Side-chain replacements in a minibinder for a DUF1559 protein

The binder covers a patch of strands and loops, rich in aromatic and aliphatic side chains, on a DUF1559 domain-containing protein from Planctomycetota. All structures and outcomes here come from computation, and no affinity has been measured.

Target: MATRPIFDGPGAPVSLRKDSAWGTYDSPTHYTYKGRTYTMNRNGLAGSFGLNGYLLDIPDRSQYEGAMPAAYGWRDLPHVANADTVPMFLDALRFDLWPNHVDAPASSEMGQLAGARMTQCCVNRHDGAVNCLFVDGSVRKVGLKELWTLKWHRSFNTAGPWTKAGGVLPYDWPQWMRPFKEY

Starting 71-residue binder: LKYNPLGVAILDSPSGNFIAYVMRSDYFVAVFILNKKKGTLKLVEKFPPDKDVTDEDVEDIIEDYREEVES

Here is the predicted structure of the unmutated complex.
Amino acid sequence: MATRPIFDGPGAPVSLRKDSAWGTYDSPTHYTYKGRTYTMNRNGLAGSFGLNGYLLDIPDRSQYEGAMPAAYGWRDLPHVANADTVPMFLDALRFDLWPNHVDAPASSEMGQLAGARMTQCCVNRHDGAVNCLFVDGSVRKVGLKELWTLKWHRSFNTAGPWTKAGGVLPYDWPQWMRPFKEY
Amino acid sequence: LKYNPLGVAILDSPSGNFIAYVMRSDYFVAVFILNKKKGTLKLVEKFPPDKDVTDEDVEDIIEDYREEVES
């Protein structure tokens, strides 16, 4: 059996970065908790759901993953315009997600942990869709091609190159995605 | 706690000033708090994946967070 994350039982610390907005797994193959490293069982693919990392509050002088500026982050979450288009939690291969509108789709329907950032939630878990909870509290299925139309961060281009409005062509998609609804 | 199909439970504080989101995964249970006044979301706790996080646990976490930010 491959090593899986375990804690040493009761009394272990419950947060590694209590004051941090990062919420980031340490790596795709392991997770660190209270100074102890726990190994994921399936090449870092064991996570079920992930958080839109751009919702986390980080210091102004810090960056989100992928060198994205702190200014891209959603601030004042109760008053976000069109909050039903801002993803919060969804099906994913990793705890924290950092998509950008230029990210290419995953080459496999199982997703891609080491690819472009969107590939970590571009996974065919629900018949061409993923389940998503939005900042307004609503829950719905999101089509896999629809992921590129969501407002992941303040500067996300919702009409970017992987959308109909941005000029995506049917053959631009990997073969496994071509049967799914266009957006 | 009542988890939605995503494995996320949502708990409003009695004061209405905070929302806790409890996310379960194969590797841990994470608690995030949305501070409605500041508008910020922060990861405040992680538990082992087999921890049965209760409403009372979450209420205690919210109170600890409130004391920290209001001190």

Each step makes replacements in the binder and is compared with the baseline, the best design so far.

Step 1. What does p.Leu41Arg/p.Glu45Asp do? In strand 4, Leu41 packs against target Met88 and shares backbone hydrogen bonds with target Asp57; Glu45 has no lasting contact. Prediction: The pair is very harmful, leaving no reliable pose. Arginine may dislike this greasy site, though either replacement could be responsible.

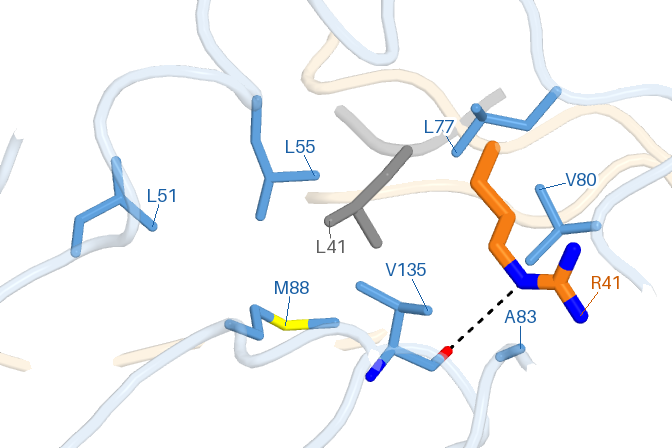
The p.Leu41Arg site near Leu51, Leu55 and Met88, with the old side chain gray, the new one orange and target residues blue. These views use one predicted model apiece and draw its polar contacts as dashes; the discussion ignores those that don't recur across predictions.

Step 2. How does p.Pro48Glu fare, in a loop where proline only grazes target Tyr33? Prediction: The variant is a poorer predicted binder, with uncertain placement. So faint a contact explains little; proline's rigidity may matter.

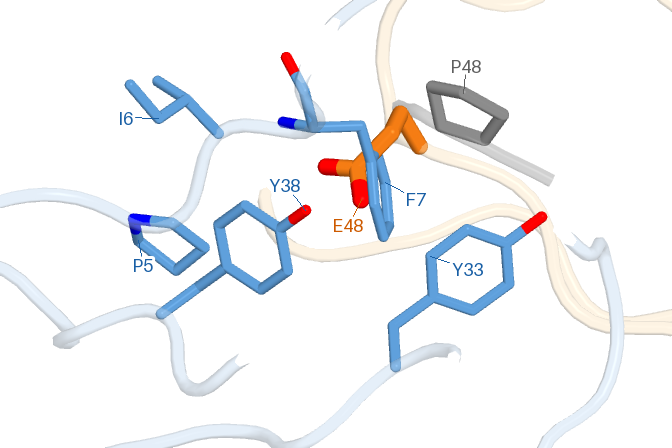
The p.Pro48Glu variant laid onto the earlier pose, near target Tyr33 and Tyr38.

Step 3. What comes of p.Phe32Tyr? This strand 3 ring rests on target Leu51, Leu56, Phe89 and Phe95. Prediction: It gives a better predicted binder and becomes the baseline. Tyr32 keeps all but Phe95, while the binder moves, bringing Tyr27 onto target Leu45 and Leu41 onto target Leu51. The gain may lie in that resettling.

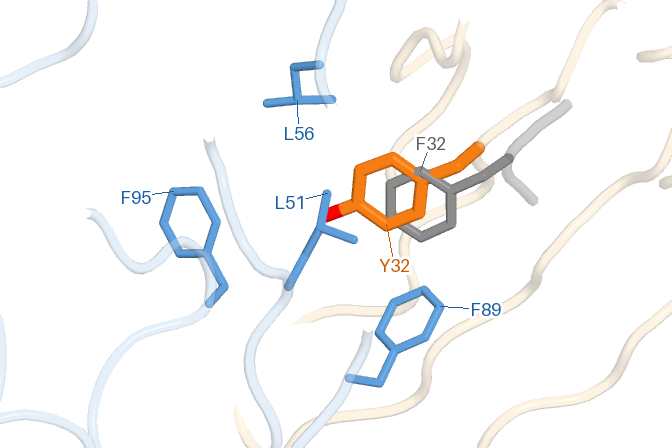
The p.Phe32Tyr site among target Leu51, Leu56, Phe89 and Phe95.

Step 4. What about p.Gly7Gln/p.Leu41Val? Gly7, in strand 1, has no regular partner; Leu41 sits against target Leu51, Leu55 and Met88 and bonds to Asp57's backbone. Prediction: This is a much poorer predicted binder, without a dependable pose. Valine may be too short, or glutamine may crowd the binder's fold.

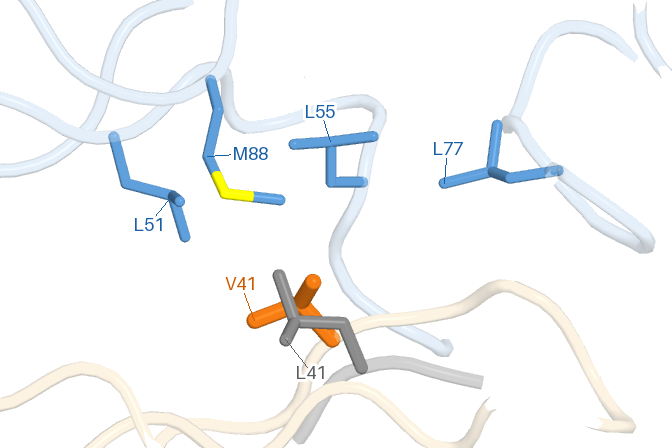
The p.Leu41Val site beside target Leu51, Leu55 and Met88.

Step 5. What follows from p.Tyr27Asp, where a loop tyrosine lies on target Tyr25 and Leu45? Prediction: The replacement is predicted to be harmful. Asp27 merely brushes these and their neighbors, suggesting that a small carboxylate cannot supply the ring's packing surface.

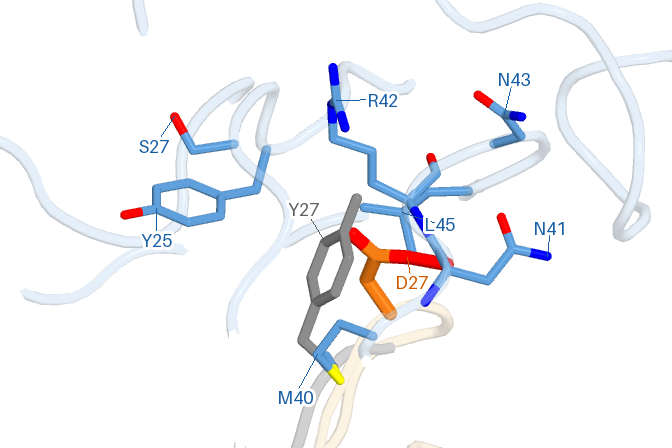
The p.Tyr27Asp site near target Tyr25, Met40 and Leu45.

Step 6. What is the effect of p.Leu34Ala, at a strand 3 contact with target Leu77? Prediction: A poorer predicted binder results. The pose moves and alanine scarcely reaches Leu77, so leucine's hydrophobic length probably counts.

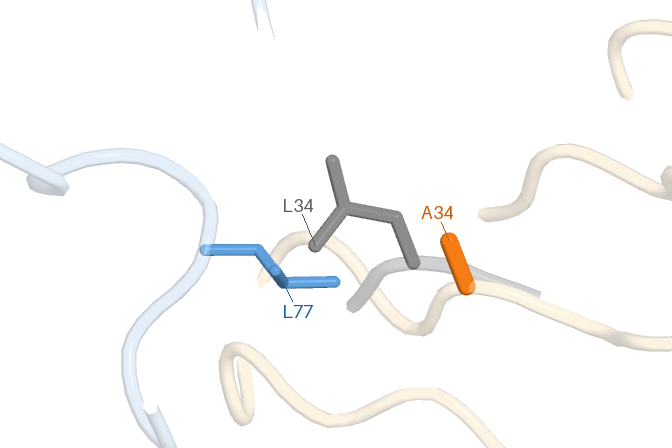
The p.Leu34Ala site opposite target Leu77.

Step 7. How does p.Leu6Trp/p.Asp26Tyr turn out? Both lie in loops: Leu6 nestles against target Phe49, Asn131, Cys132, Leu133 and Val139, while Asp26 skims target Leu45, Ala46 and Ser48. Prediction: Together they are strongly harmful, and no convincing pose emerges. Either large ring might crowd the interface.

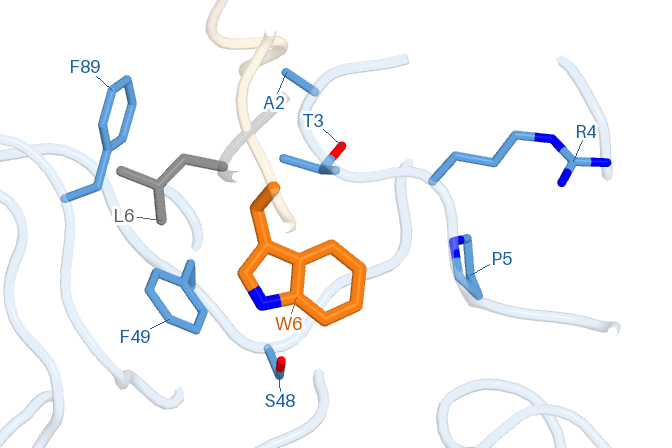
The p.Leu6Trp site near target Ser48, Phe49 and Phe89.

Step 8. And p.Leu6Met/p.Gly39Ala? Leu6 occupies that same pocket, and Gly39, in strand 4, makes backbone hydrogen bonds with target Asp76 and Leu77. Prediction: The result is a far poorer predicted binder. Met6 retains leucine's partners and adds target Phe89 and Leu90, but Ala39 presses on Asp76 without the backbone bonds. That makes alanine the likelier, though unproven, cause.

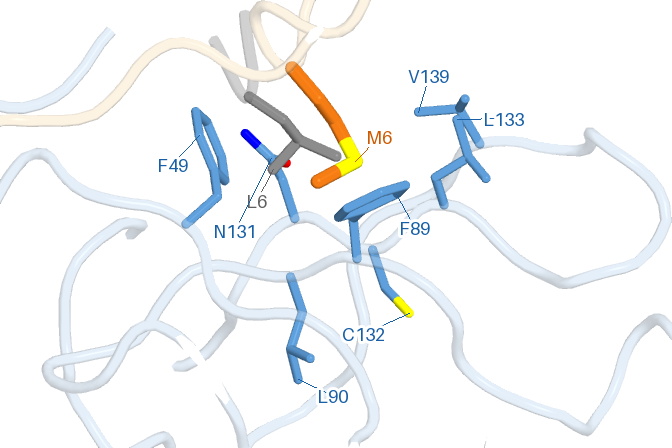
The p.Leu6Met site among target Phe49, Phe89, Leu90 and Leu133.

Step 9. What happens with p.Met23Phe? This strand 2 methionine contacts target Phe49, Gly50, Phe89 and Phe95. Prediction: It is predicted to be very harmful, with no trustworthy pose. A rigid ring may not fit where a slender, flexible chain does.

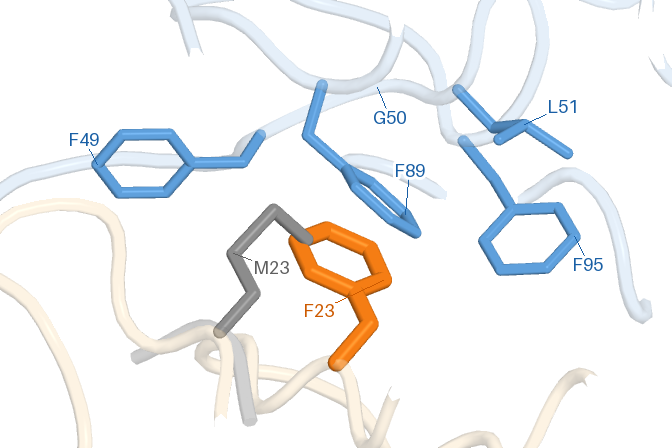
The p.Met23Phe site near target Phe49, Gly50, Phe89 and Phe95.

Step 10. What does p.Gly39Asn do where the binder's backbone pairs with target Asp76 and Leu77? Prediction: The design is a much poorer predicted binder and cannot be placed with confidence. Taken with step 8, this suggests the pairing needs glycine's small size or backbone freedom.

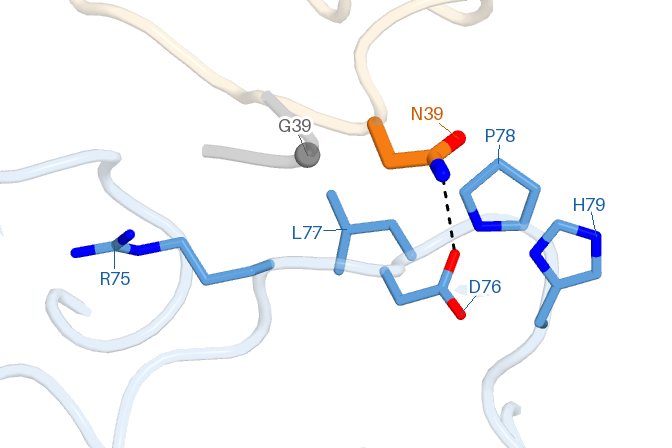
The p.Gly39Asn site beside target Asp76, Leu77 and Pro78.

Step 11. How does p.Met23Gln/p.Lys42Glu compare? Met23 lies among target Phe49, Gly50, Phe89 and Phe95; Lys42, in strand 4, has no persistent contact. Prediction: The pair is helpful, and both replacements enter the baseline. In an altered pose, Gln23 hydrogen-bonds to the backbones of target Phe49 and Phe95 and still packs against Phe89. Those bonds may outweigh Glu42's proximity to the like-charged target Asp57, but neither replacement is tested alone.

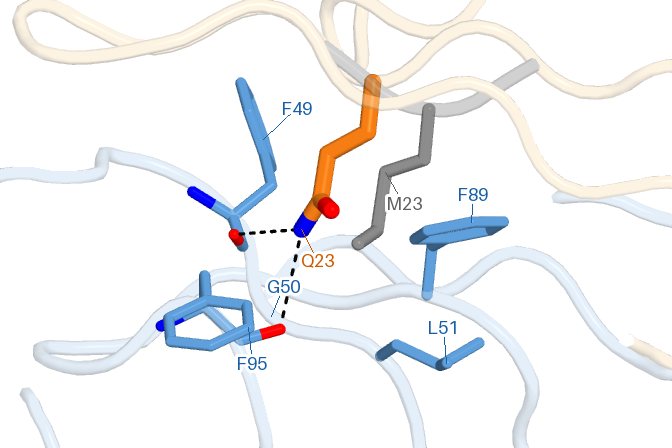
The p.Met23Gln site among target Phe49, Phe89 and Phe95.

Step 12. What results from p.Tyr27Asp/p.Tyr32Phe? Tyr27 now rests on target Met40, and Tyr32 on target Leu51, Leu56 and Phe89. Prediction: The combination is predicted to be very harmful. As the binder shifts, Asp27 holds no contact, Phe32 misses Leu56, and Gln23 loses its bond to target Phe95. Steps 3 and 5 suggest both replacements contribute.

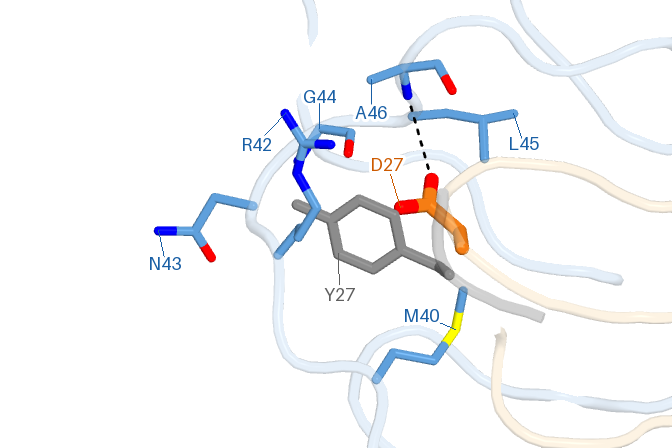
The p.Tyr27Asp site near target Met40, Asn43 and Leu45.

Step 13. What of p.Glu45Ser, at a strand 4 position with no stable target partner? Prediction: This is a poorer predicted binder. The pose changes, but serine finds no partner either, so the contacts leave the result unexplained.

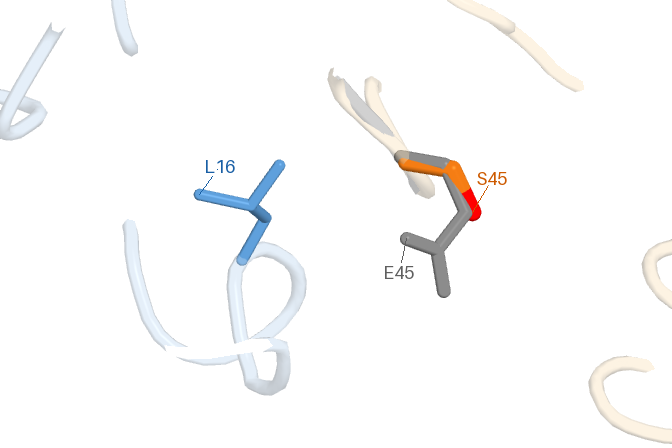
The p.Glu45Ser site and target Leu16, with the old binder laid onto the new pose.

Step 14. How does p.Leu43Ile fare? This strand 4 leucine lightly touches target Tyr33 and Leu56. Prediction: The swap is harmful. Although Ile43 makes a backbone hydrogen bond to Tyr33, the binder moves; branching nearer the backbone may disturb the fit.

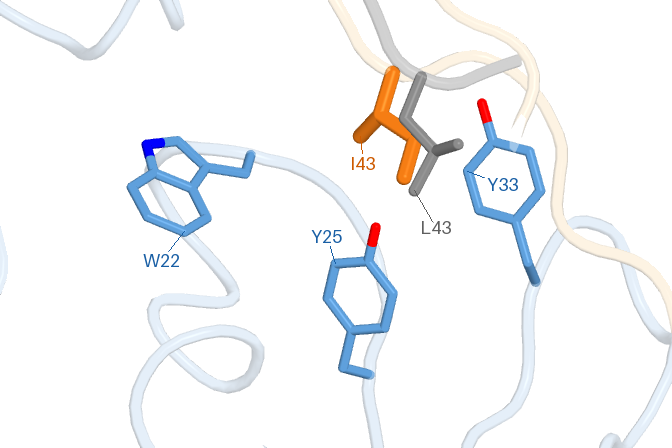
The p.Leu43Ile site near target Trp22, Tyr25 and Tyr33.

Step 15. What does p.Lys46Met bring, where a strand 4 lysine grazes target Pro5 and Tyr38? Prediction: The variant is a better predicted binder and is carried forward. Met46 packs against target Tyr38, Met40 and Phe95, which plausibly prefer an uncharged chain. The adjusted pose adds target contacts for Leu6 (Leu90, Val139) and Val8 (Leu133), though Gln23 gives up its bond to Phe95.

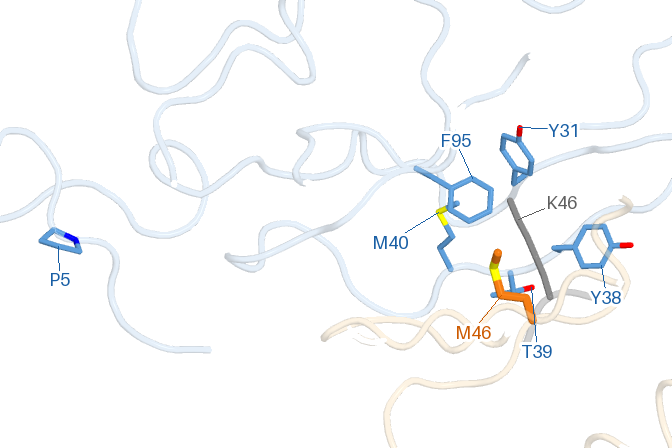
The p.Lys46Met site beside target Tyr38, Met40 and Phe95.

Step 16. What about p.Leu6Val/p.Asp64Glu? Leu6 fills the pocket around target Phe49, Leu90 and Leu133; Asp64, in the helix, has no steady partner. Prediction: The pair is harmless but brings no gain, so the baseline stands. Val6 meets only target Ser48. In the shifted pose, Ile10 and Tyr21 reach target Leu133 and Gln23 regains its Phe95 bond, perhaps compensating.

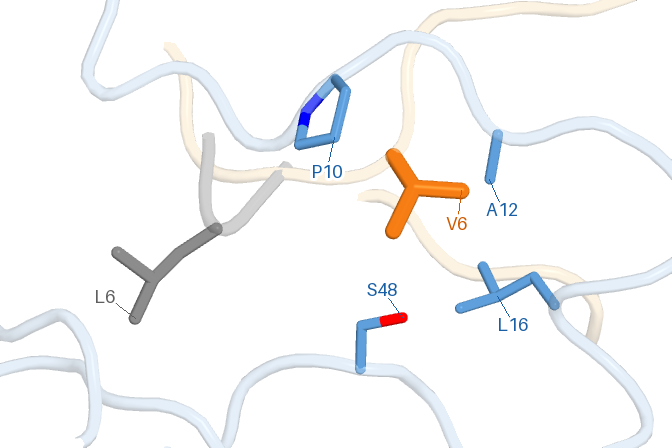
The p.Leu6Val site near target Ser48, with the old binder laid onto the new pose.

Step 17. How does p.Tyr32Ala/p.Glu45Gln do? Tyr32 lies against target Leu51, Leu56, Phe89 and Phe95; Glu45 brushes target Arg36 and Tyr38. Prediction: A far poorer predicted binder emerges. Ala32 loses all four contacts, Gln45 only grazes Tyr38, and Val44's backbone bond to Arg36 disappears, although binder Glu68 gains a salt bridge there. The missing ring is the likeliest cause, but Gln45 may share the blame.

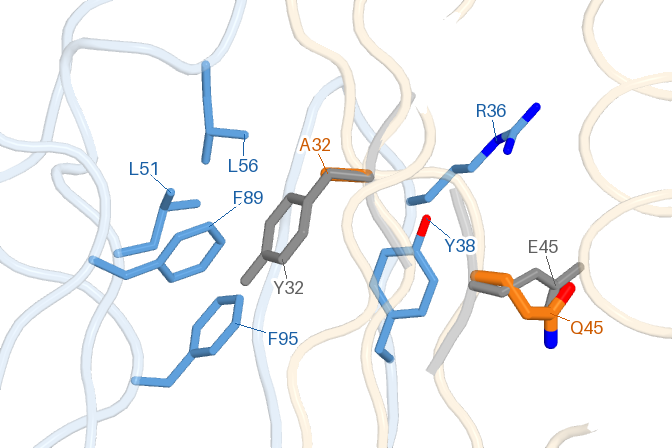
The p.Tyr32Ala/p.Glu45Gln sites with target Arg36, Tyr38, Leu51 and Phe89.

Step 18. What does p.Asp64Glu do alone, at a helix position that does not engage the target? Prediction: It is predicted to be harmless, and the baseline stays. Glu64 also makes no lasting contact; Val8 and Tyr32 lose touch with target Leu133 and Phe95, respectively, at no evident cost.

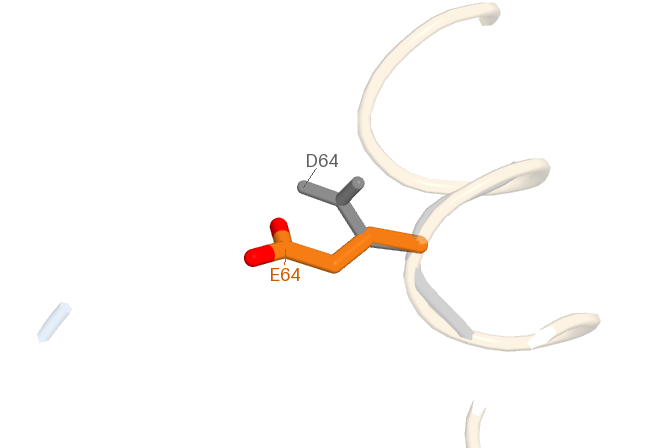
The p.Asp64Glu site, with the old binder laid onto the new pose and no target residue close enough to draw.

The best design comes from step 15 and carries p.Met23Gln/p.Phe32Tyr/p.Lys42Glu/p.Lys46Met. It is a far better predicted binder than the start, with a confidently modelled interface.

Final binder: LKYNPLGVAILDSPSGNFIAYVQRSDYFVAVYILNKKKGTLELVEMFPPDKDVTDEDVEDIIEDYREEVES

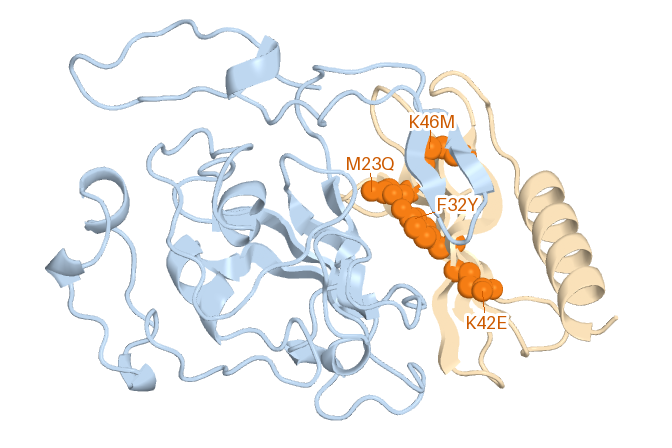
The final complex, target pale blue and binder pale orange, with side chains that differ from the start as orange spheres.

What does this target want? The predictions favor hydrophobic packing at binder Tyr32 (target Leu51, Leu56, Phe89, Phe95), Met46 (target Tyr38, Met40, Phe95), Tyr27 (target Tyr25, Leu45), Leu34 (target Leu77) and Leu43 (target Tyr31, Tyr33, Tyr38). They also favor strand 4's backbone bonds, with glycine at 39 and probably leucine at 41. Position 23 appears to suit a slender chain such as glutamine, which bonds to target Phe49's backbone. Its companion Glu42 forms a salt bridge with target Lys34 in the final model, so their credit remains shared. Leu6 packs extensively, yet valine is tolerated there, and position 64 accepts either acid.

The predictions argue against phenylalanine at binder position 23, aspartate at 27, alanine at 34, added bulk at 39, isoleucine at 43, serine at 45 and glutamate at 48. Alanine at 32, tryptophan at 6, and arginine or valine at 41 are suspect too, though each is seen only alongside another replacement.